# Swaps in an antibody Fv against Maturase K

Target, Maturase K from Psyllidae: MEYGIAFWDGSSSADSIFILQKRAIRSIFLLDSRSSCRGLFKSNKILTFYGSFILRLLSLFHHYSHTFPSHAHSYSTRGGGRLIIPRVNHTSYYYLGVTLYNKIPAELKSLNQKLFIDNLKKILIELEPYTIEDFNSANLT

Starting Fv, numbered sequentially along each chain: VH: QVQLVETGGGLVQPGGSLRLSCEASEITLSDYQMTWVRQAPGKGLEWVSLIGKVRLLFLSDSLKGRFTVSRDNSKNTMNLEMNSLRAGDTAVYYCARSSKDNDYVLAVWGQGTTVTVSS VL: AIQLTQSPSSLSASVGDRVTITCQATHDIDDDLNWYQQKPGKAPKLLIYDASNLHTGVPSRFSGSGFGTTFTFTISSLQPEDIATYFCHQRPRHIHIFGPGTKVEIK

Structure prediction before any mutation:
Amino acid sequence: MEYGIAFWDGSSSADSIFILQKRAIRSIFLLDSRSSCRGLFKSNKILTFYGSFILRLLSLFHHYSHTFPSHAHSYSTRGGGRLIIPRVNHTSYYYLGVTLYNKIPAELKSLNQKLFIDNLKKILIELEPYTIEDFNSANLT
Amino acid sequence: QVQLVETGGGLVQPGGSLRLSCEASEITLSDYQMTWVRQAPGKGLEWVSLIGKVRLLFLSDSLKGRFTVSRDNSKNTMNLEMNSLRAGDTAVYYCARSSKDNDYVLAVWGQGTTVTVSS
Amino acid sequence: AIQLTQSPSSLSASVGDRVTITCQATHDIDDDLNWYQQKPGKAPKLLIYDASNLHTGVPSRFSGSGFGTTFTFTISSLQPEDIATYFCHQRPRHIHIFGPGTKVEIK
């Protein structure tokens, strides 16, 4: 079973969702269709789509930090095509999660789950990421 | 009034180190994004680093490995540690803060501190 | 990466003249452009944010306009205290980018 990340297959689907989120914000604030949403997510304490994705991914990694490498095991079809878990999607999210989680300071990783989520959410609201690379290029203390 | 004061500038030999401090009065630095900007003699403004409200740090790519930025909330200061200094680092170094409601501007600037790297 | 250019690089004008400075961005940046004044020997000072908004305490003779890639800064009636270098500025994400500056002098 894949925890809601099975459908994230690359940047094209994520970009489409983020475009819709931006259009919604522009409508709420009666902005021109080309206006920047820059700062509006942050000032309203709303995560961008990418901020929400990173928060959920790293919260999962924090919860299962010792066991997550074992989730790289693929599941096989059992007579009649029951459950097929695409190995590429599991491997992609695993390596992405490890890469991003390794950027998190040890002090933050040592927090309990609630404090980890609360602190990471504040970071992601301030960062206001428009891409995964916006987070990957950030430095955290 | 809100004031930012930079200290720690001076004359240093190539390869030397300096530590700049930006101290704020009448505001809490951690409520703002804080920025270092430098200006070489007769030149334009060049971004050095940014320190966010919550654990975020950014450095200009050309300065990574030599410079480090930090904030000390107990002293209400931002610091810039500069190592392996060279002639191209000679500049006035300004600290600046964002607006309360706009992180994308540099609303308040200090008067700057001068760093001179010369043999 | 986004780059900012300014024209002219310098100008001289008489007191009372209308002065116009242009900033060009290499990519569409919407209204994400700010203007700073730096008087000789002083720190920069924010004048205009988000292309056209006057910062608190800035005289009304200063104005800005533009959207996309071309932005204009105007002093409607140049005063002696306006001798300065004027910089455009943009913050794409977490870095700050400045134009090269326009030096304004009195004839």

All structures and binding effects described here are computed predictions, and none is an experimental finding.

## Round 1: heavy-chain K53W

Heavy-chain K53, which lies against target E126 and hydrogen-bonds to it through the backbone, becomes tryptophan. Set against the parent, here the starting Fv, the variant is predicted to bind worse and is dropped. W53 holds E126 and reaches target K42 and I125, but heavy-chain V54 loses its contacts, suggesting that the bulky ring displaces its neighbour.

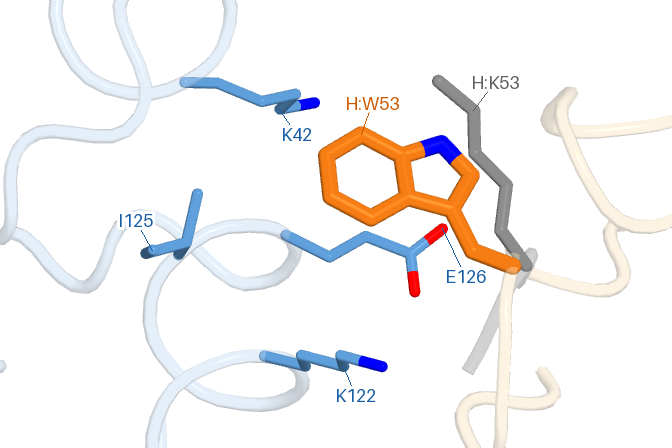
Heavy-chain K53W, with the old side chain gray, the new one orange, and target K42, K122, I125 and E126 blue. Throughout, dashed lines are the polar contacts of just the one model drawn; the text goes by what most predictions agree on, which may be fewer bonds.

## Round 2: heavy-chain V54I, D103R and Y104R

Heavy-chain V54, against target K122 and I123, becomes isoleucine. Arginines replace heavy-chain D103, salt-bridged to target K42, and Y104, which touches target R38, G39 and E128. Predicted binding is severely impaired, and the parent stays. I54 keeps valine's contacts, while both arginines pair with target E128 and press on K42. Crowded positive charge may be responsible, though this round isolates no swap.

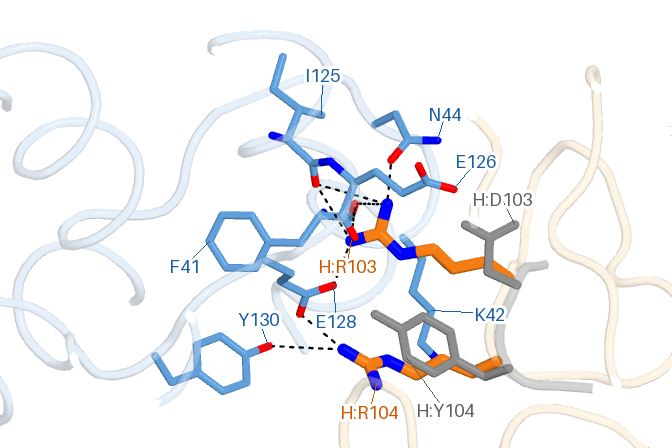
Heavy-chain D103R and Y104R near target K42, N44, E126 and E128.

## Round 3: heavy-chain L56Y

Heavy-chain L56, touching target I123, E126, L127 and L140, becomes tyrosine. With Y56 in place, the Fv is expected to bind better and becomes the parent. The ring gives up I123 and L140 but stays on E126 and L127, adding a hydrogen bond to the E126 backbone. That combination of packing and polarity may outweigh the backbone hydrogen bonds lost nearby.

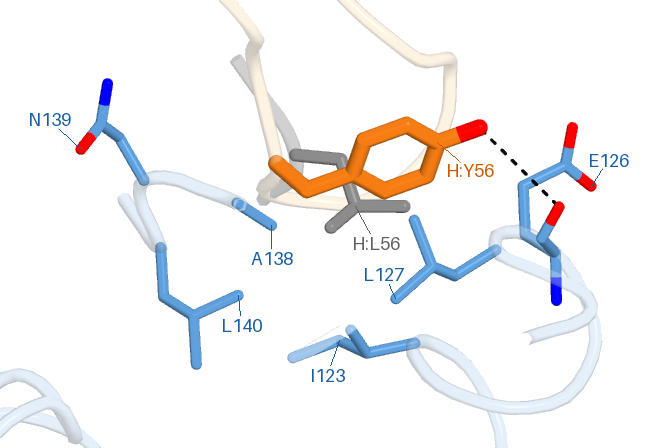
Heavy-chain L56Y among target I123, E126, L127 and L140.

## Round 4: light-chain D32S

Light-chain D32, salt-bridged to target R38, becomes serine. The variant roughly keeps its predicted affinity and is not adopted. S32 only grazes R38. The bridge may be dispensable because light-chain D50 also pairs with that arginine.

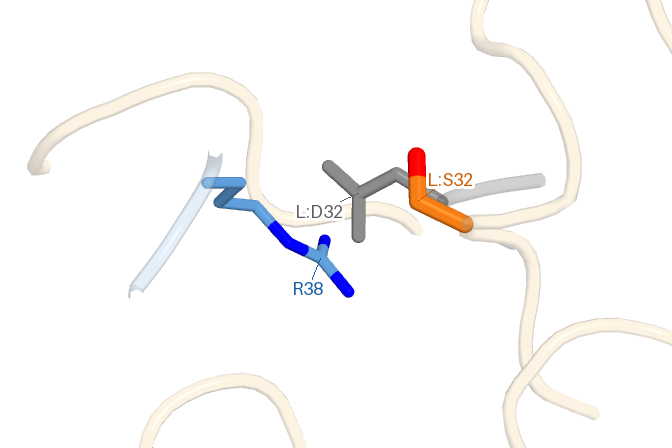
Light-chain D32S beside target R38.

## Round 5: heavy-chain Y104R

Arginine replaces heavy-chain Y104, which covers target R38 and G39 and hydrogen-bonds to E128 and the G39 backbone. Compared with the parent, modelled binding is inferior, so tyrosine stays. R104 touches only R38, which loses its salt bridge to light-chain D50. A positive side chain probably unsettles this basic patch where a neutral ring fits.

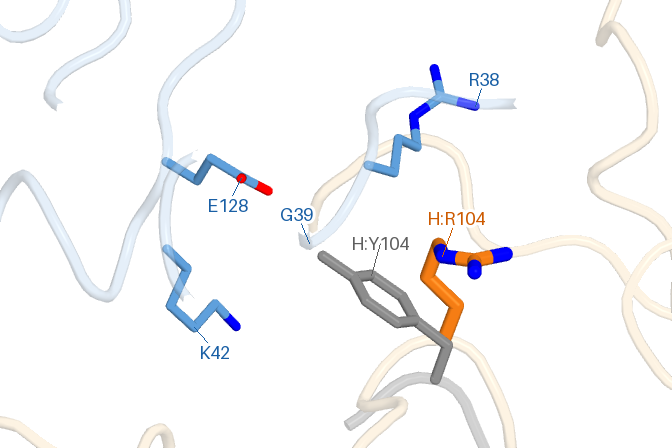
Heavy-chain Y104R with target R38, G39, K42 and E128.

## Round 6: heavy-chain K53N

Heavy-chain K53, salt-bridged to target E126 in this parent, becomes asparagine. Computed binding is impaired, and the swap is discarded. N53 still touches and hydrogen-bonds to E126, but without charge pairing. Together with K53W, this suggests a preference for a slender, positive side chain.

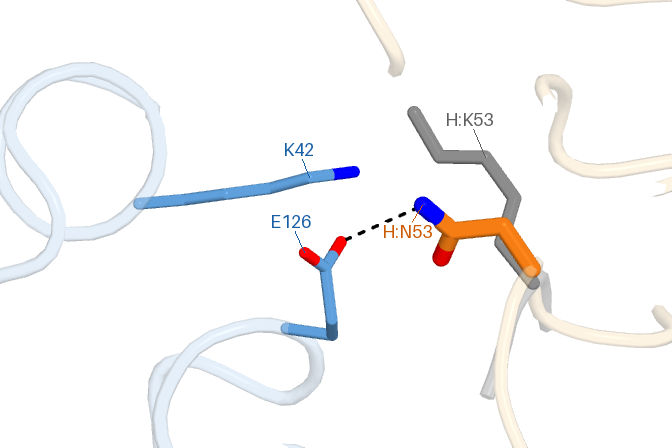
Heavy-chain K53N near target K42 and E126.

## Round 7: light-chain R93Q

Light-chain R93, resting on target Y130 and salt-bridged to target D134, becomes glutamine. With this swap, the Fv is expected to bind about as well, and the parent is retained. Q93 touches both residues without the salt bridge, so the charge seems to add little.

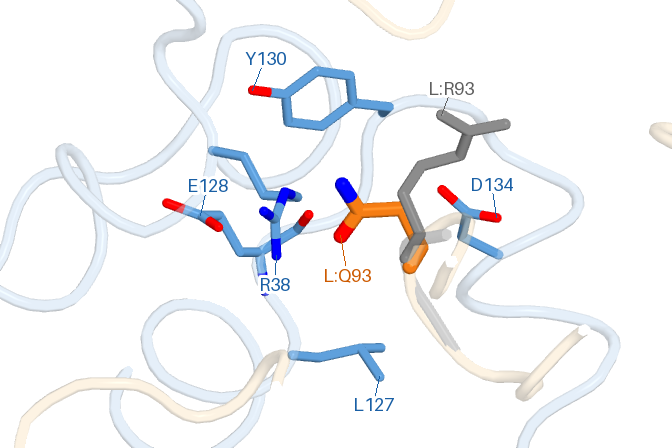
Light-chain R93Q with target E128, Y130 and D134.

## Round 8: heavy-chain D103F

Phenylalanine replaces heavy-chain D103, which pairs with target K42 while sitting near the like charge of target E126. The variant loses much of its predicted affinity and is dropped. F103 lies against both residues, and several backbone hydrogen bonds return elsewhere. Apparently neither these nor relief from repulsion can replace the K42 salt bridge.

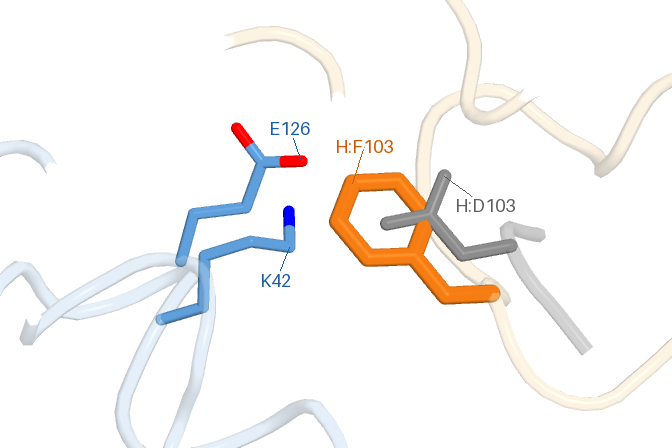
Heavy-chain D103F beside target K42 and E126.

## Round 9: heavy-chain R55H

Heavy-chain R55, which runs along target L108, I123 and T141 and hydrogen-bonds to T141, becomes histidine. Against the parent, predicted binding is far inferior, so arginine stays. H55 contacts only T141, with reduced hydrogen bonding. It is probably too short to reach the hydrophobic surface of L108 and I123.

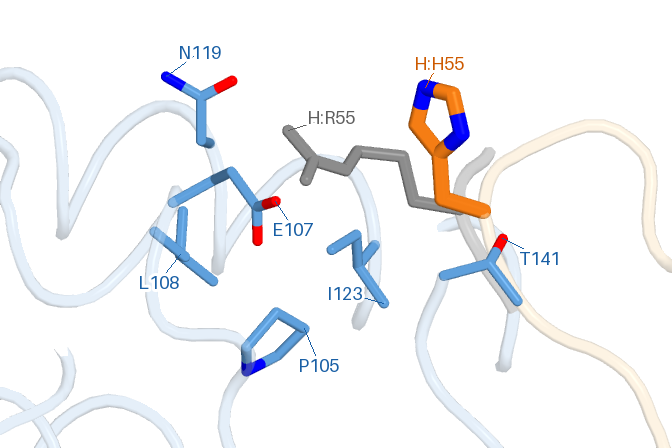
Heavy-chain R55H among target E107, L108, I123 and T141.

## Round 10: heavy-chain V54F

Heavy-chain V54, in contact with target K122, I123 and E126, becomes phenylalanine. Modelled binding is improved, and this variant becomes the parent. F54 keeps K122 and I123 and trades E126 for target N119. The broad ring likely covers this helix face better, including the nonpolar stem of K122.

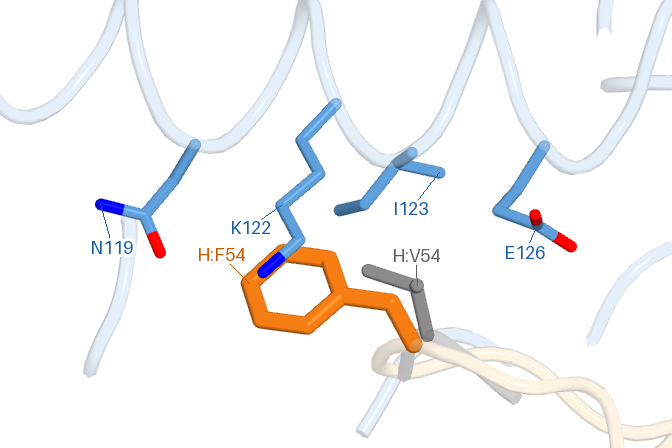
Heavy-chain V54F against target N119, K122, I123 and E126.

## Round 11: heavy-chain F54I

Heavy-chain F54, spanning target N119, K122 and I123, becomes isoleucine. With I54 in place, the Fv is expected to bind worse, and the parent stands. I54 touches only target I123 and E126, and heavy-chain R55 loses a salt bridge to target E107. Hydrophobicity without the ring's reach seems insufficient.

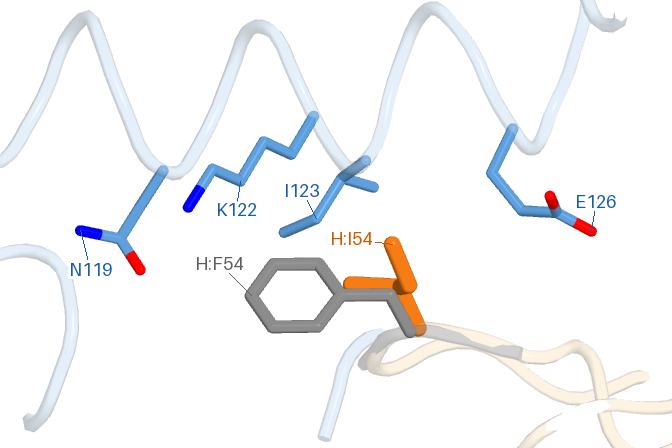
Heavy-chain F54I with target N119, K122, I123 and E126.

## Round 12: heavy-chain K53R, F54V and Y56L

Heavy-chain K53, against target E126, becomes arginine. Heavy-chain F54, on target N119, K122 and I123, reverts to valine, and Y56, on target E126 and L127, to leucine. The variant loses predicted affinity and is set aside. R53 salt-bridges E126 but approaches the positive target K42, while V54 and L56 resume their starting contacts. Undoing two favourable swaps could explain the loss, leaving the effect of K53R unresolved.

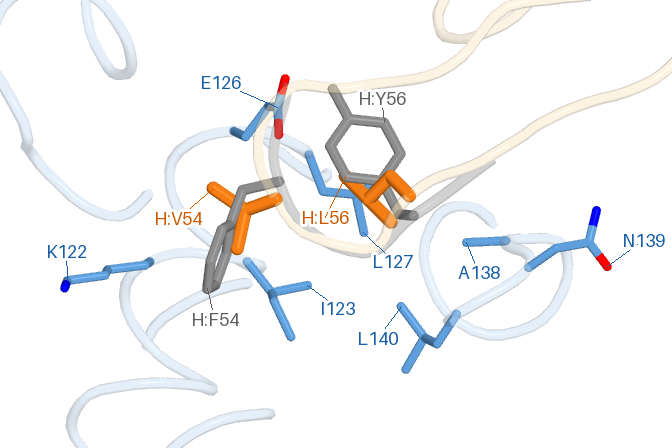
Heavy-chain Y56L and F54V near target K122, I123, E126, L127 and L140.

## Round 13: heavy-chain Y56Q

Glutamine replaces heavy-chain Y56, which rests on target E126 and L127 and hydrogen-bonds to the E126 backbone. Predicted binding is greatly impaired, so tyrosine stays. The variant cannot be placed reliably on the target, leaving no contacts to explain the result. Since leucine supports a modelled complex, a loss of nonpolar bulk is one possibility.

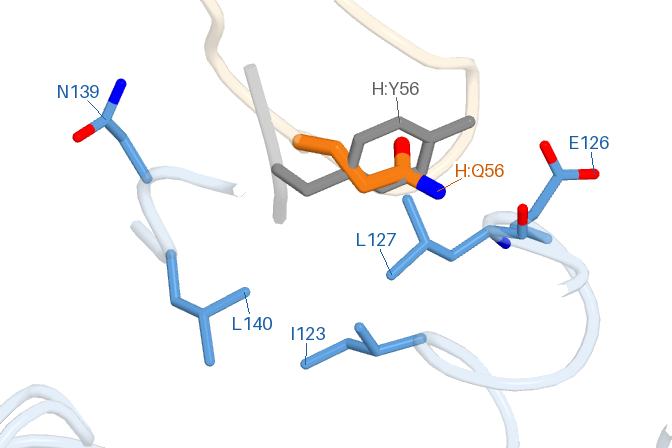
Heavy-chain Y56Q laid onto the parent's pose, with target I123, E126, L127 and L140.

## Round 14: heavy-chain R55L

Heavy-chain R55, here paired with target E107 and lying along L108, I123 and T141, becomes leucine. With L55, the Fv is expected to bind far worse, and the swap is dropped. Leucine retains I123 and T141 but loses E107, L108 and the side-chain hydrogen bond to T141. As with histidine, arginine's long stem and charged tip appear hard to replace.

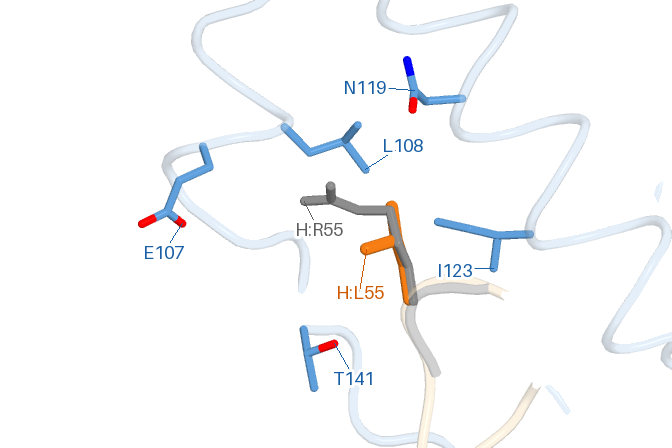
Heavy-chain R55L among target E107, L108, I123 and T141.

## Round 15: heavy-chain F54G

Heavy-chain F54, covering target N119, K122 and I123, becomes glycine. The variant loses predicted affinity sharply, and the parent remains. G54 merely brushes target E126, and heavy-chain R55 slips off target L108. Lost packing is the likely cause, perhaps compounded by a more flexible loop.

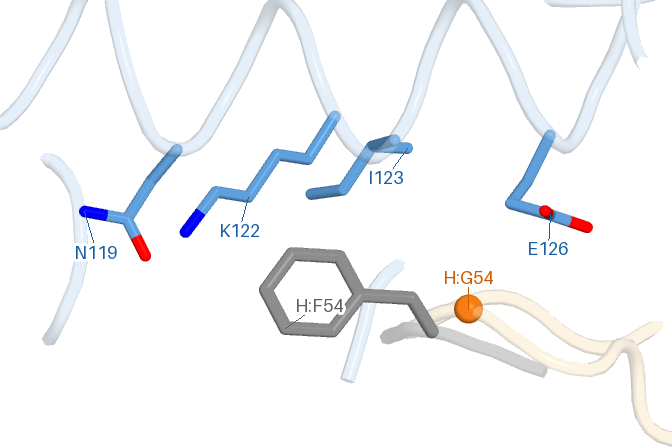
Heavy-chain F54G with target N119, K122, I123 and E126.

## Round 16: heavy-chain L57T, light-chain D30R and H94F

Heavy-chain L57, touching target N139 and T141 and backbone-bonded to N139, becomes threonine. Light-chain D30, at the fringe of target R34 and S36, becomes arginine. Light-chain H94, against target L127 and D134 and hydrogen-bonded to the L127 backbone, becomes phenylalanine. Set against the parent, predicted binding is superior, and all three swaps are kept.

T57 retains the backbone pairing and trades its packing for a side-chain hydrogen bond to N139. R30 lies against R34 and bonds to its backbone. F94 keeps histidine's packing without the hydrogen bond. The new polar contacts may help, but no single swap can be credited.

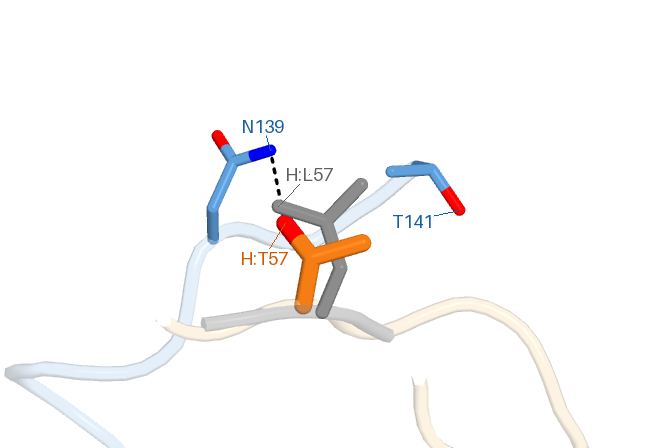
Heavy-chain L57T beside target N139 and T141.

## The resulting Fv

The best design carries heavy-chain V54F, L56Y and L57T with light-chain D30R and H94F. It is predicted to bind far better than the start, with a confidently modelled interface.

Final sequence: VH: QVQLVETGGGLVQPGGSLRLSCEASEITLSDYQMTWVRQAPGKGLEWVSLIGKFRYTFLSDSLKGRFTVSRDNSKNTMNLEMNSLRAGDTAVYYCARSSKDNDYVLAVWGQGTTVTVSS VL: AIQLTQSPSSLSASVGDRVTITCQATHDIRDDLNWYQQKPGKAPKLLIYDASNLHTGVPSRFSGSGFGTTFTFTISSLQPEDIATYFCHQRPRFIHIFGPGTKVEIK

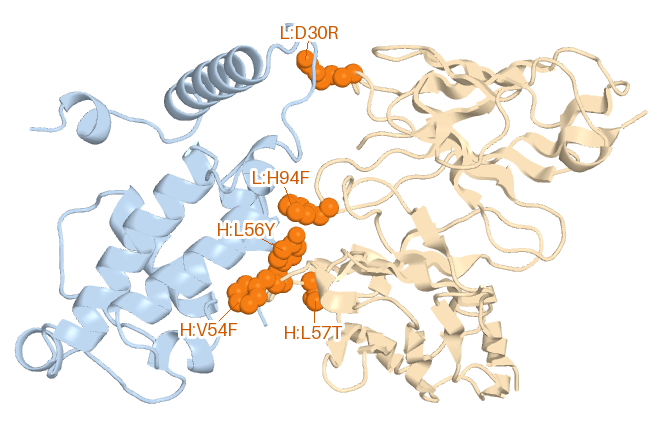
The whole final complex, with the target pale blue, the Fv pale orange and side chains that differ from the start as orange spheres.

## What this target wants from a binder

The predictions favor an interface built on the heavy-chain CDR-H2 loop. It does best with lysine at 53 beside target E126, an aromatic ring at 54 across target N119, K122 and I123, arginine at 55 reaching target E107, L108 and T141, and tyrosine at 56 on target E126 and L127. In heavy-chain CDR-H3, they favor aspartate at 103 for target K42 and tyrosine at 104 over target R38 and G39.

Heavy-chain T57 and light-chain R30 and F94 are supported only as a set, while light-chain D32 and R93 each tolerate a neutral polar replacement. On the heavy chain, the predictions argue against tryptophan or asparagine at 53, smaller side chains at 54, 55 or 56, removing the acid at 103, and arginine at 104.